The target is a GIY-YIG domain-containing protein.

Target sequence: MKGVYILRIFLDRDKRIRIGSLDTIDFKKGLYAYVGSAMGGLEQRIGRHLRKNKKMHWHIDYLLGKAEIIKVLVRETNSKSEECTAAAELKKSGGAPVYGFGCSDCKCKSHLFYFKSLSMMKIDNYRLLKL

Starting minibinder sequence: SKAERMAAVKKKYGPALRKEARKYMRENGMKVDEKLIDRVIDAIADFFAPPGTHDDPEDDADVVVEYYVRKLQ

Folding the sequences together gives this model.
């Protein structure tokens, strides 16, 4: 199953976290949404994000070392471009971008967004994945 | 003080947060444990007590309740 996913992430304290090549970023406690795609398989990719013991490879791996995934939303699609479309929707909904996060392979400004409340996060055509 | 702000959060939002915690426990096959819920509400009040960017504990009740129930059980 191929598609785009959104990780809803909770950080329970303000933390300064080194994010690979982005160096150290000051993260405010609260709610984040991360957008990614898994053209090789949604279940395999999401399962990797849920594991605690893994080699640090992507920016998201460093954040997930300090924060917890609380919900996963998925959309089945063969179009990788839907990843940047979802990021644009999160920004339009009022998400504050963490600039440069998770976007080395695209023209998006960020794939990670801070939200004051998850009720602000509006995204159509995604379904909750049972964890 | 932080203690005063925590008490204010618990007074204003505690009933709604406790209702959500009981709902979460029932929906997930857990026995409703009021002592655990007390600890969960304390943690949520601690999270929201500092003045800052977070608006309303009730808007995110399902998220924060789920997180702290899982963390503290």
């Amino acid at each position: 199953m191929k598609g785009v996913y959104i990780l809803r992430i909770f950080l329970d304290r303000d933390k300064r976290i080194r994010i690979g090549s982005l160096d150290t970023i000051d993260f405010k406690k609260g709610l984040y949404a991360y957008v990614g795609s898994a053209m090789g398989g949604l279940e395999q990719r999401i399962g990797r994000h849920l594991r605690k013991n893994k080699k640090m490879h992507w920016h998201i791996d460093y954040l997930l070392g300090k924060a917890e995934i609380i919900k996963v939303l998925v959309r089945e699609t063969n179009s990788k471009s839907e990843e940047c479309t979802a990021a644009a929707e999160l920004k339009k909904s009022g998400g504050a971008p963490v600039y440069g996060f998770g976007c080395s392979d695209c023209k998006c400004k960020s794939h990670l967004f801070y939200f004051k409340s998850l009720s602000m996060m509006k995204i159509d055509n995604y379904r909750l994945l049972k964890l | 003080s932080k203690a005063e702000r925590m008490a204010a959060v618990k007074k204003k939002y505690g009933p709604a947060l406790r209702k959500e915690a009981r709902k979460y426990m029932r929906e997930n096959g857990m026995k409703v444990d009021e002592k655990l819920i007390d600890r969960v509400i304390d943690a949520i009040a601690d999270f929201f007590a500092p003045p800052g960017t977070h608006d309303d504990p009730e808007d995110d009740a399902d998220v924060v309740v789920e997180y702290y129930v899982r963390k503290l059980q």

All structures and binding outcomes described here are computational predictions, not measurements.

## Mutant 1: D55F and Y67T

Swapping D55F and Y67T into the starting binder is predicted to be severely damaging. Binder loop residue D55 only grazes target K116, but Y67, on the binder's third helix, lies against target F10, D12, E68 and I70 and hydrogen-bonds to D12. The mutant cannot be placed reliably on the target. Losing the broad tyrosine ring is a plausible cause, though the swaps are not separated. The starting sequence remains the working design.

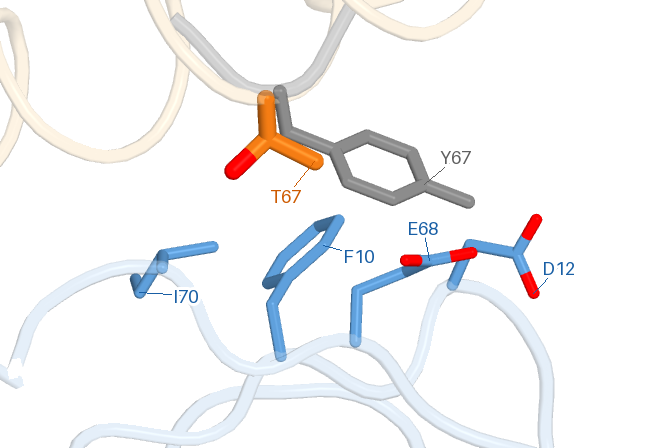
Y67T beside target F10, D12, E68 and I70, with the old side chain gray, the new one orange and target residues blue. The close-ups each come from a single predicted structure, whose polar contacts are dashed; some don't hold up in repeat predictions, and the text doesn't count them.

## Mutant 2: H54E

The single swap H54E gives a poorer predicted binder and is dropped. The loop histidine makes only glancing contact with target K29, G30, Y114 and K116. Glutamate might seem suited to the nearby lysines, yet no dependable binding mode emerges, and the old contacts do not explain why.

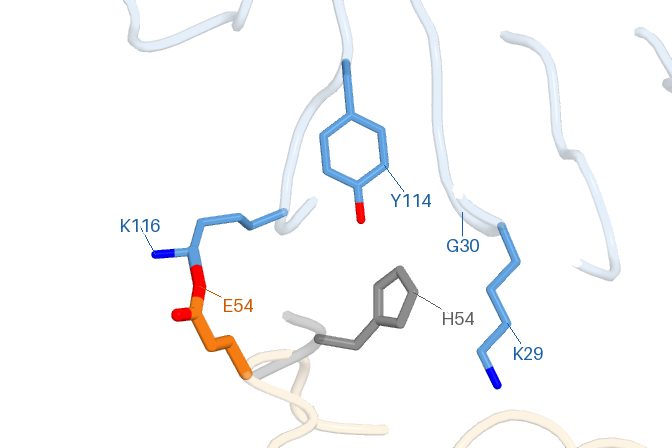
H54E near target K29, G30, Y114 and K116.

## Mutant 3: F47E and E66Q

For F47E with E66Q, the predicted effect is strongly negative. F47, on the binder's second helix, rests against target F10, D12 and K29, with a backbone hydrogen bond to K29. Binder E66, on the third helix, forms a salt bridge with target K71. The mutant's position is uncertain; a charge in place of the ring, close to target D12, may be costly, as may the loss of the ion pair. Neither swap is kept.

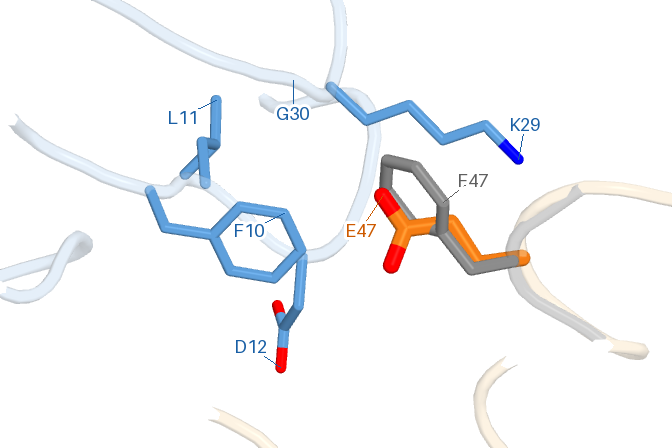
F47E overlaid on the earlier design's pose, with target F10, L11, D12, K29 and G30.

## Mutant 4: P50D and K71N

Combining P50D and K71N yields a better predicted binder. Where the loop proline hardly reaches target K29, aspartate lies against it and forms a salt bridge. On the third helix, K71N exchanges a salt bridge with target D12 for a hydrogen bond to target E68, which also gains a salt bridge with binder R70. The new charge pairs probably outweigh the lost one. Both swaps enter the working design.

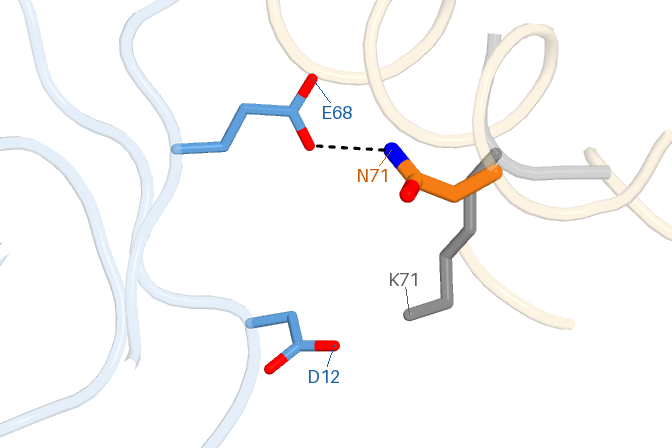
K71N with target D12 and E68.

## Mutant 5: D50T and R70S

D50T and R70S together are predicted to be highly damaging and are discarded. They replace the binder's salt-bridge partners for target K29 and E68, respectively, with small neutral side chains, and no convincing complex results. This suggests that at least one of those charge pairs matters.

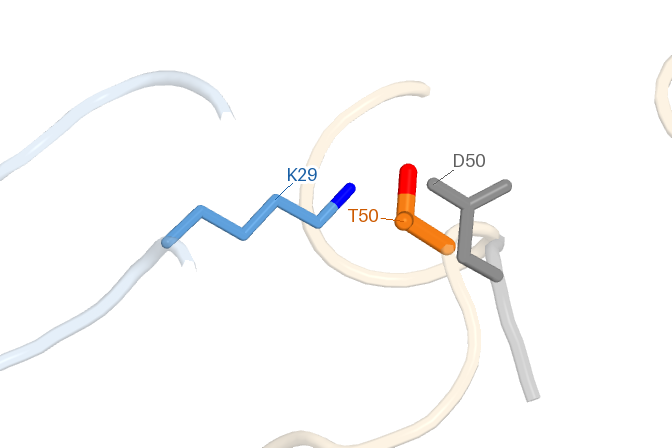
D50T overlaid on the earlier design's pose, next to target K29.

## Mutant 6: H54D and D59Y

The mutant carrying H54D and D59Y is a much poorer predicted binder. In the working design, H54 now sits against target G30, L31 and K116 and hydrogen-bonds to the K116 backbone, while binder D59, on the third helix, skims target S117 and S119. A short aspartate may fail to replace the histidine's contacts, or tyrosine may crowd its neighbours. With no trustworthy placement, the cause stays open. Both swaps are rejected.

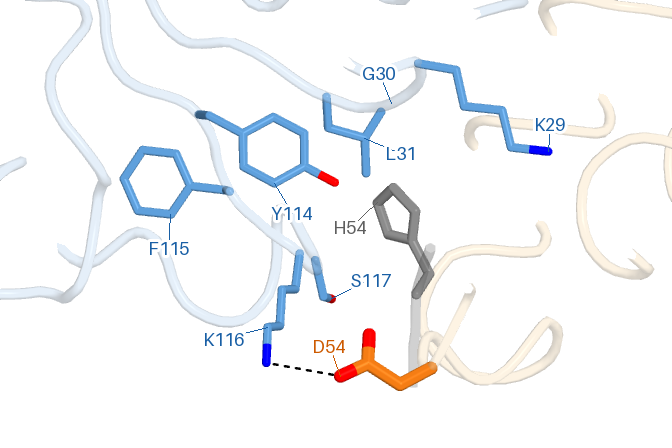
H54D among target residues including G30, L31 and K116.

## Mutant 7: F47Y and Y67S

Pairing F47Y with Y67S has a large negative predicted effect, so the working design stands. Both original rings contact target F10 and D12, and the mutant finds no well-defined position. The first swap only adds a hydroxyl, whereas the second removes a whole ring, making Y67S the likelier culprit on chemical grounds.

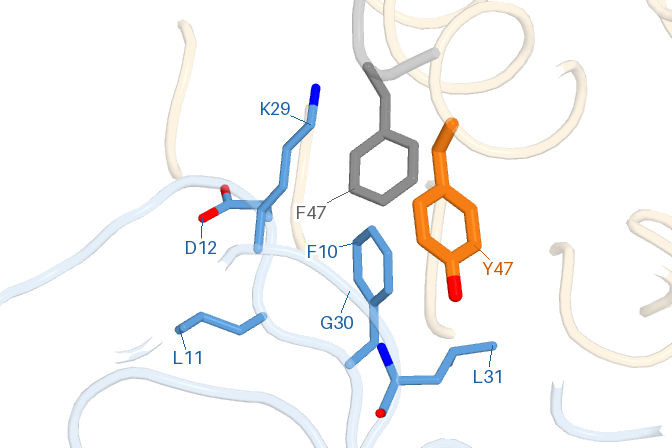
F47Y with target residues including F10, D12, K29 and G30.

## Mutant 8: H54E and D55Q

H54E, this time with D55Q, is predicted to be advantageous. Binder E54 gives up the histidine's contacts with target G30 and L31, stays against K116 and forms a salt bridge with K28. Binder Q55, unlike the nearly detached aspartate, lies along target G30, L31 and K116 and hydrogen-bonds to Y114 and the backbone of F115 and K116.

Glutamine is longer than aspartate and can donate hydrogen bonds as well as accept them. Since H54E alone is unfavorable in mutant 2, Q55 may compensate by occupying the surface the histidine leaves. Both swaps are carried forward.

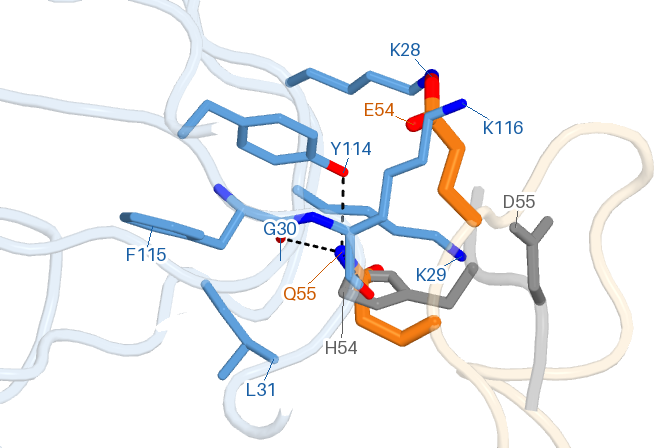
H54E and D55Q with target K28 to L31 and Y114 to K116.

## Mutant 9: E66R and R70P

The predicted effect of E66R plus R70P is negative. Arginine at binder position 66 turns a salt bridge with target K71 into a meeting of like charges, although binder D62 picks up that lysine. R70P removes a salt bridge to target E68 and a hydrogen bond to the I69 backbone, and binder N71 also loses its bond to target E68. Proline, lacking a backbone NH, may further unsettle the helix. Neither swap is retained.

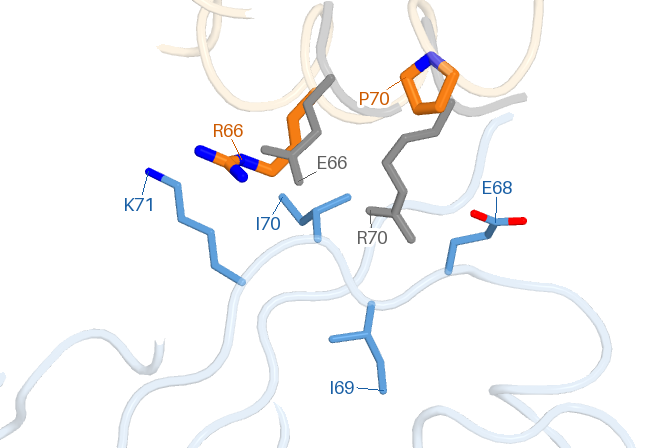
E66R and R70P facing target E68, I69, I70 and K71.

## Mutant 10: F47E and Y67M

With F47E and Y67M, the design is a far poorer predicted binder, and both are set aside. The two rings that meet target F10 and D12 are gone, and the complex is no longer modelled with confidence. Methionine is hydrophobic but cannot reproduce the tyrosine's hydrogen bond. The result echoes mutant 3, casting suspicion on F47E without isolating it.

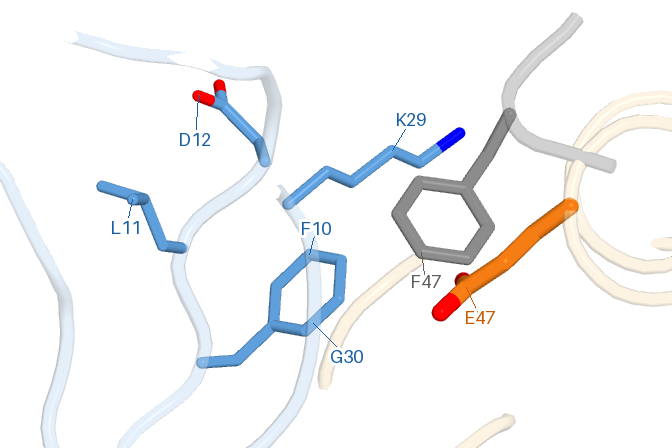
F47E near target F10, L11, D12, K29 and G30.

## Mutant 11: D60I

On its own, D60I has a positive predicted effect and joins the working design. This third-helix aspartate contacts target L31 and S117, hydrogen-bonding to S117 and the L118 backbone. Isoleucine keeps only the L31 contact, but binder D59 takes over against target S117 and the L118 backbone. A hydrophobic side chain probably suits target L31 better, while its neighbour covers part of the polar role.

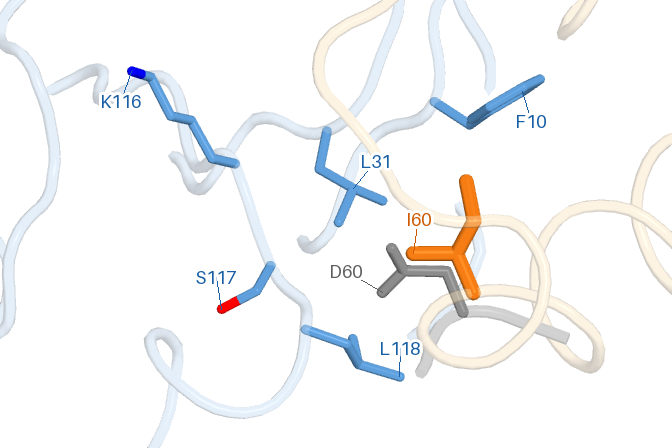
D60I with target F10, L31, K116, S117 and L118.

## Mutant 12: F47Y

F47Y alone is predicted to be tolerated, with essentially no change. Tyrosine preserves the contacts with target F10, D12 and K29 and adds a hydrogen bond to the G30 backbone, while binder Q55 loses its packing against target K116. Either ring appears to serve, which points further toward Y67S in mutant 7. The working design keeps F47.

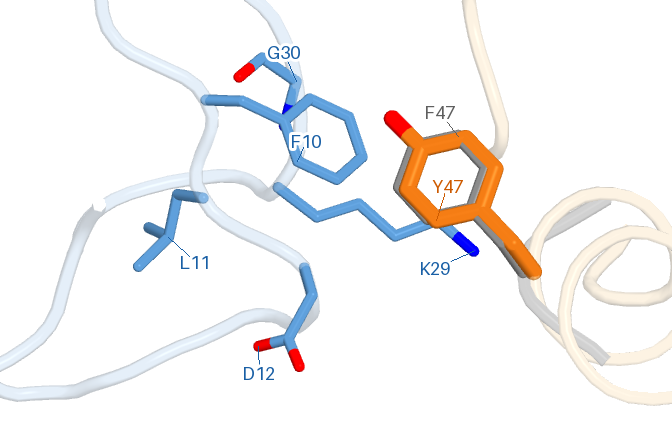
F47Y beside target F10, L11, D12, K29 and G30.

## Mutant 13: T53Q

The loop swap T53Q is predicted to be damaging and is not adopted. Threonine sits against target K29 and hydrogen-bonds to it, whereas glutamine scarcely makes contact. Binder E54 and Q55 also lose packing against target K116 and L31, respectively, and new contacts from binder I60 and Y68 do not make up the difference. The compact threonine may help seat the whole loop.

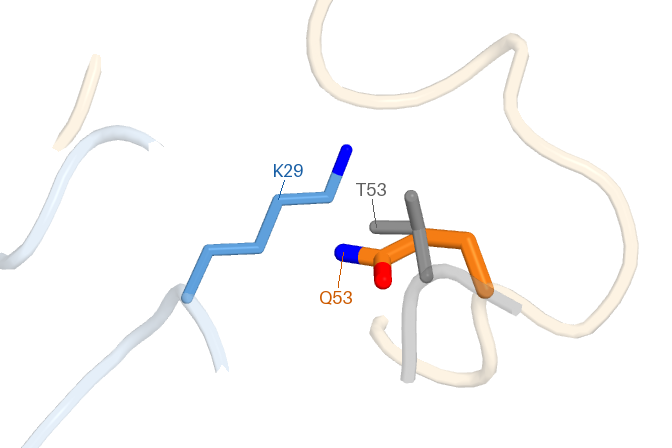
T53Q next to target K29.

## Mutant 14: Q55E and V63Y

Introducing Q55E and V63Y produces a much poorer predicted binder. Binder E55 still hydrogen-bonds to target Y114 but loses L31, K116 and the F115 backbone, perhaps because glutamate lacks the amide donor. On the third helix, V63 nestles among target F10, L31, I70 and L118; tyrosine leaves F10 and extends to R8 and K71, and may be too large for this hydrophobic patch. Despite a new salt bridge from binder D46 to target R13, the pair is rejected.

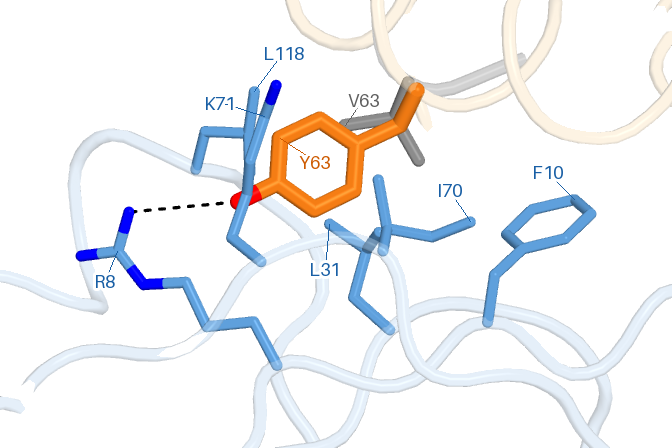
V63Y among target R8, F10, L31, I70, K71 and L118.

## Mutant 15: E66F and Y67N

The predicted effect of E66F with Y67N is roughly neutral. Binder N67 retains only target F10 from the tyrosine's partners. However, binder F66, giving up the salt bridge to target K71, covers target I70, and binder Y68 now meets target D12. Neighbours may thus stand in for Y67, which is not indispensable in this setting. The working design is unchanged.

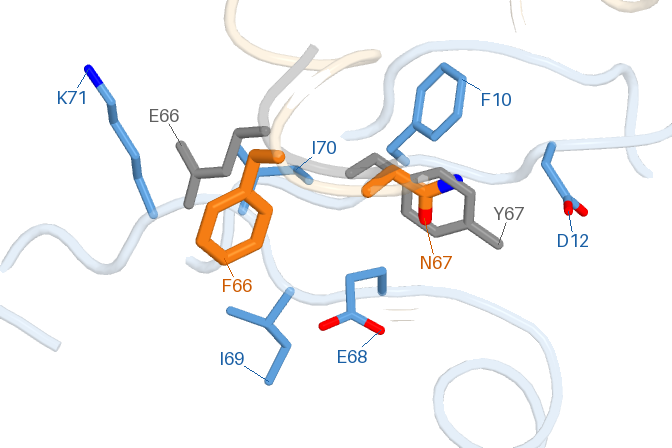
Y67N and E66F with target F10, D12 and E68 to K71.

## Mutant 16: E66R

Taken singly, E66R is predicted to be tolerated, neither better nor worse, and E66 stays. The salt bridge to target K71 disappears, and arginine only brushes target I70 and L131. That bridge therefore seems dispensable, implicating R70P in mutant 9 and F47E in mutant 3, although those backgrounds differ.

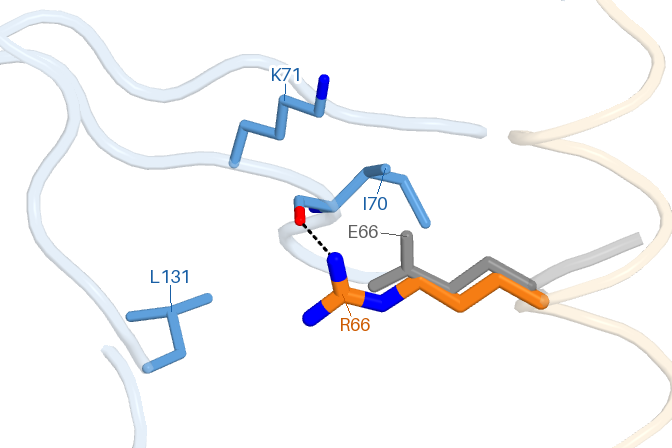
E66R near target I70, K71 and L131.

## Mutant 17: D62E and N71K

D62E together with N71K makes a better predicted binder. On the third helix, the longer glutamate settles against target L118, which aspartate hardly reaches. The restored binder K71 trades asparagine's hydrogen bond to target E68 for a salt bridge with target D12. Binder D59 now bonds to target L118 backbone to backbone. Either swap could supply the gain, and the result hints that P50D drives the benefit in mutant 4. Both pass into the working design.

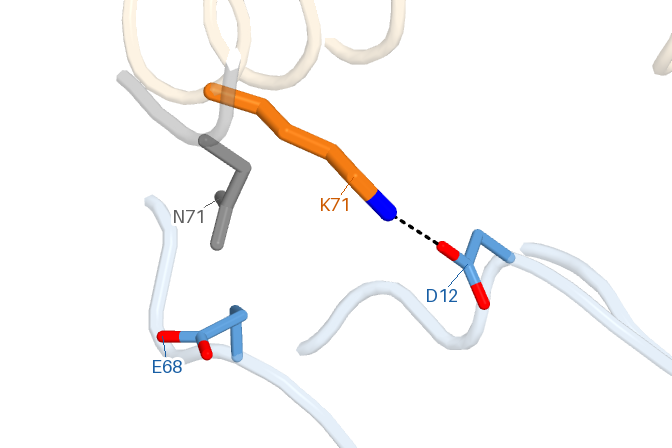
N71K with target D12 and E68.

## Mutant 18: I60W and Y68K

I60W combined with Y68K is predicted to be very damaging. Tryptophan keeps isoleucine's contacts with target L31 and S117 and spreads onto F10 and G30. Further along the helix, Y68K exchanges packing on target F10 for a salt bridge with D12. Meanwhile, binder E54 loses packing against target K28, and binder Q55 bonds to the target K29 backbone while losing F115 and K116. The bulky indole may displace the loop, or the tyrosine ring may be missed. Neither swap is kept.

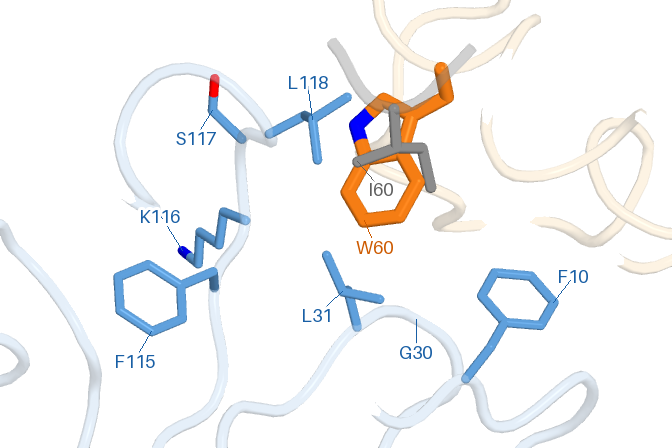
I60W with target F10, G30, L31 and F115 to L118.

## The final design

The best design overall is mutant 17, a far better predicted binder than the start, with a confidently modelled interface. It carries P50D, H54E, D55Q, D60I and D62E, with position 71 back at lysine.

Final sequence: SKAERMAAVKKKYGPALRKEARKYMRENGMKVDEKLIDRVIDAIADFFADPGTEQDPEDIAEVVVEYYVRKLQ

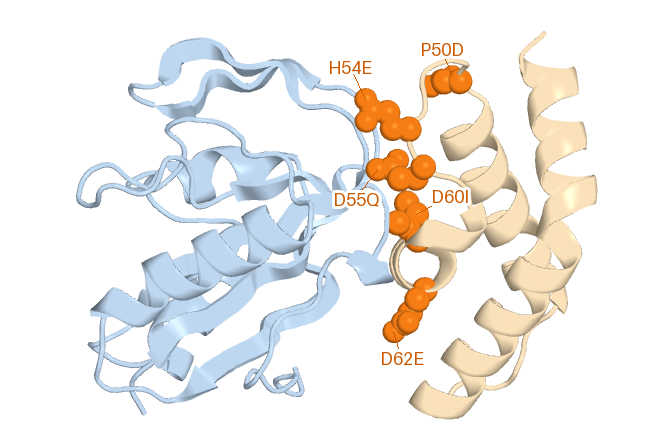
The whole final complex, with the target pale blue, the binder pale orange and side chains that differ from the start as orange spheres.

## What the target wants from a binder

The predictions favor hydrophobic cover for target F10, L31, I70 and L118. The binder supplies it with phenylalanine or tyrosine at 47, modest aliphatic side chains at 60, 63 and 64, and tyrosines at 67 and 68. Asparagine at 67 is tolerated alongside phenylalanine at 66.

Around this core, they favor matched polar groups. Binder D50 and E54 pair with target K29 and K28, and binder K71 with target D12. Binder T53 hydrogen-bonds to target K29, and binder Q55 to target Y114 and the F115 backbone. Binder D59 and E62 meet target L118, and binder R70 holds the target I69 backbone. Binder position 66 is comparatively permissive.

The predictions argue against T53Q, and against an acid at binder position 54 without glutamine at 55. Less certainly, because the evidence comes from paired swaps, they disfavor glutamate at 47 or 55, large aromatics at 60 or 63, proline at 70, removing the charges at 50 and 70 together, and losing the ring at 67 or 68 with nothing to take over its packing.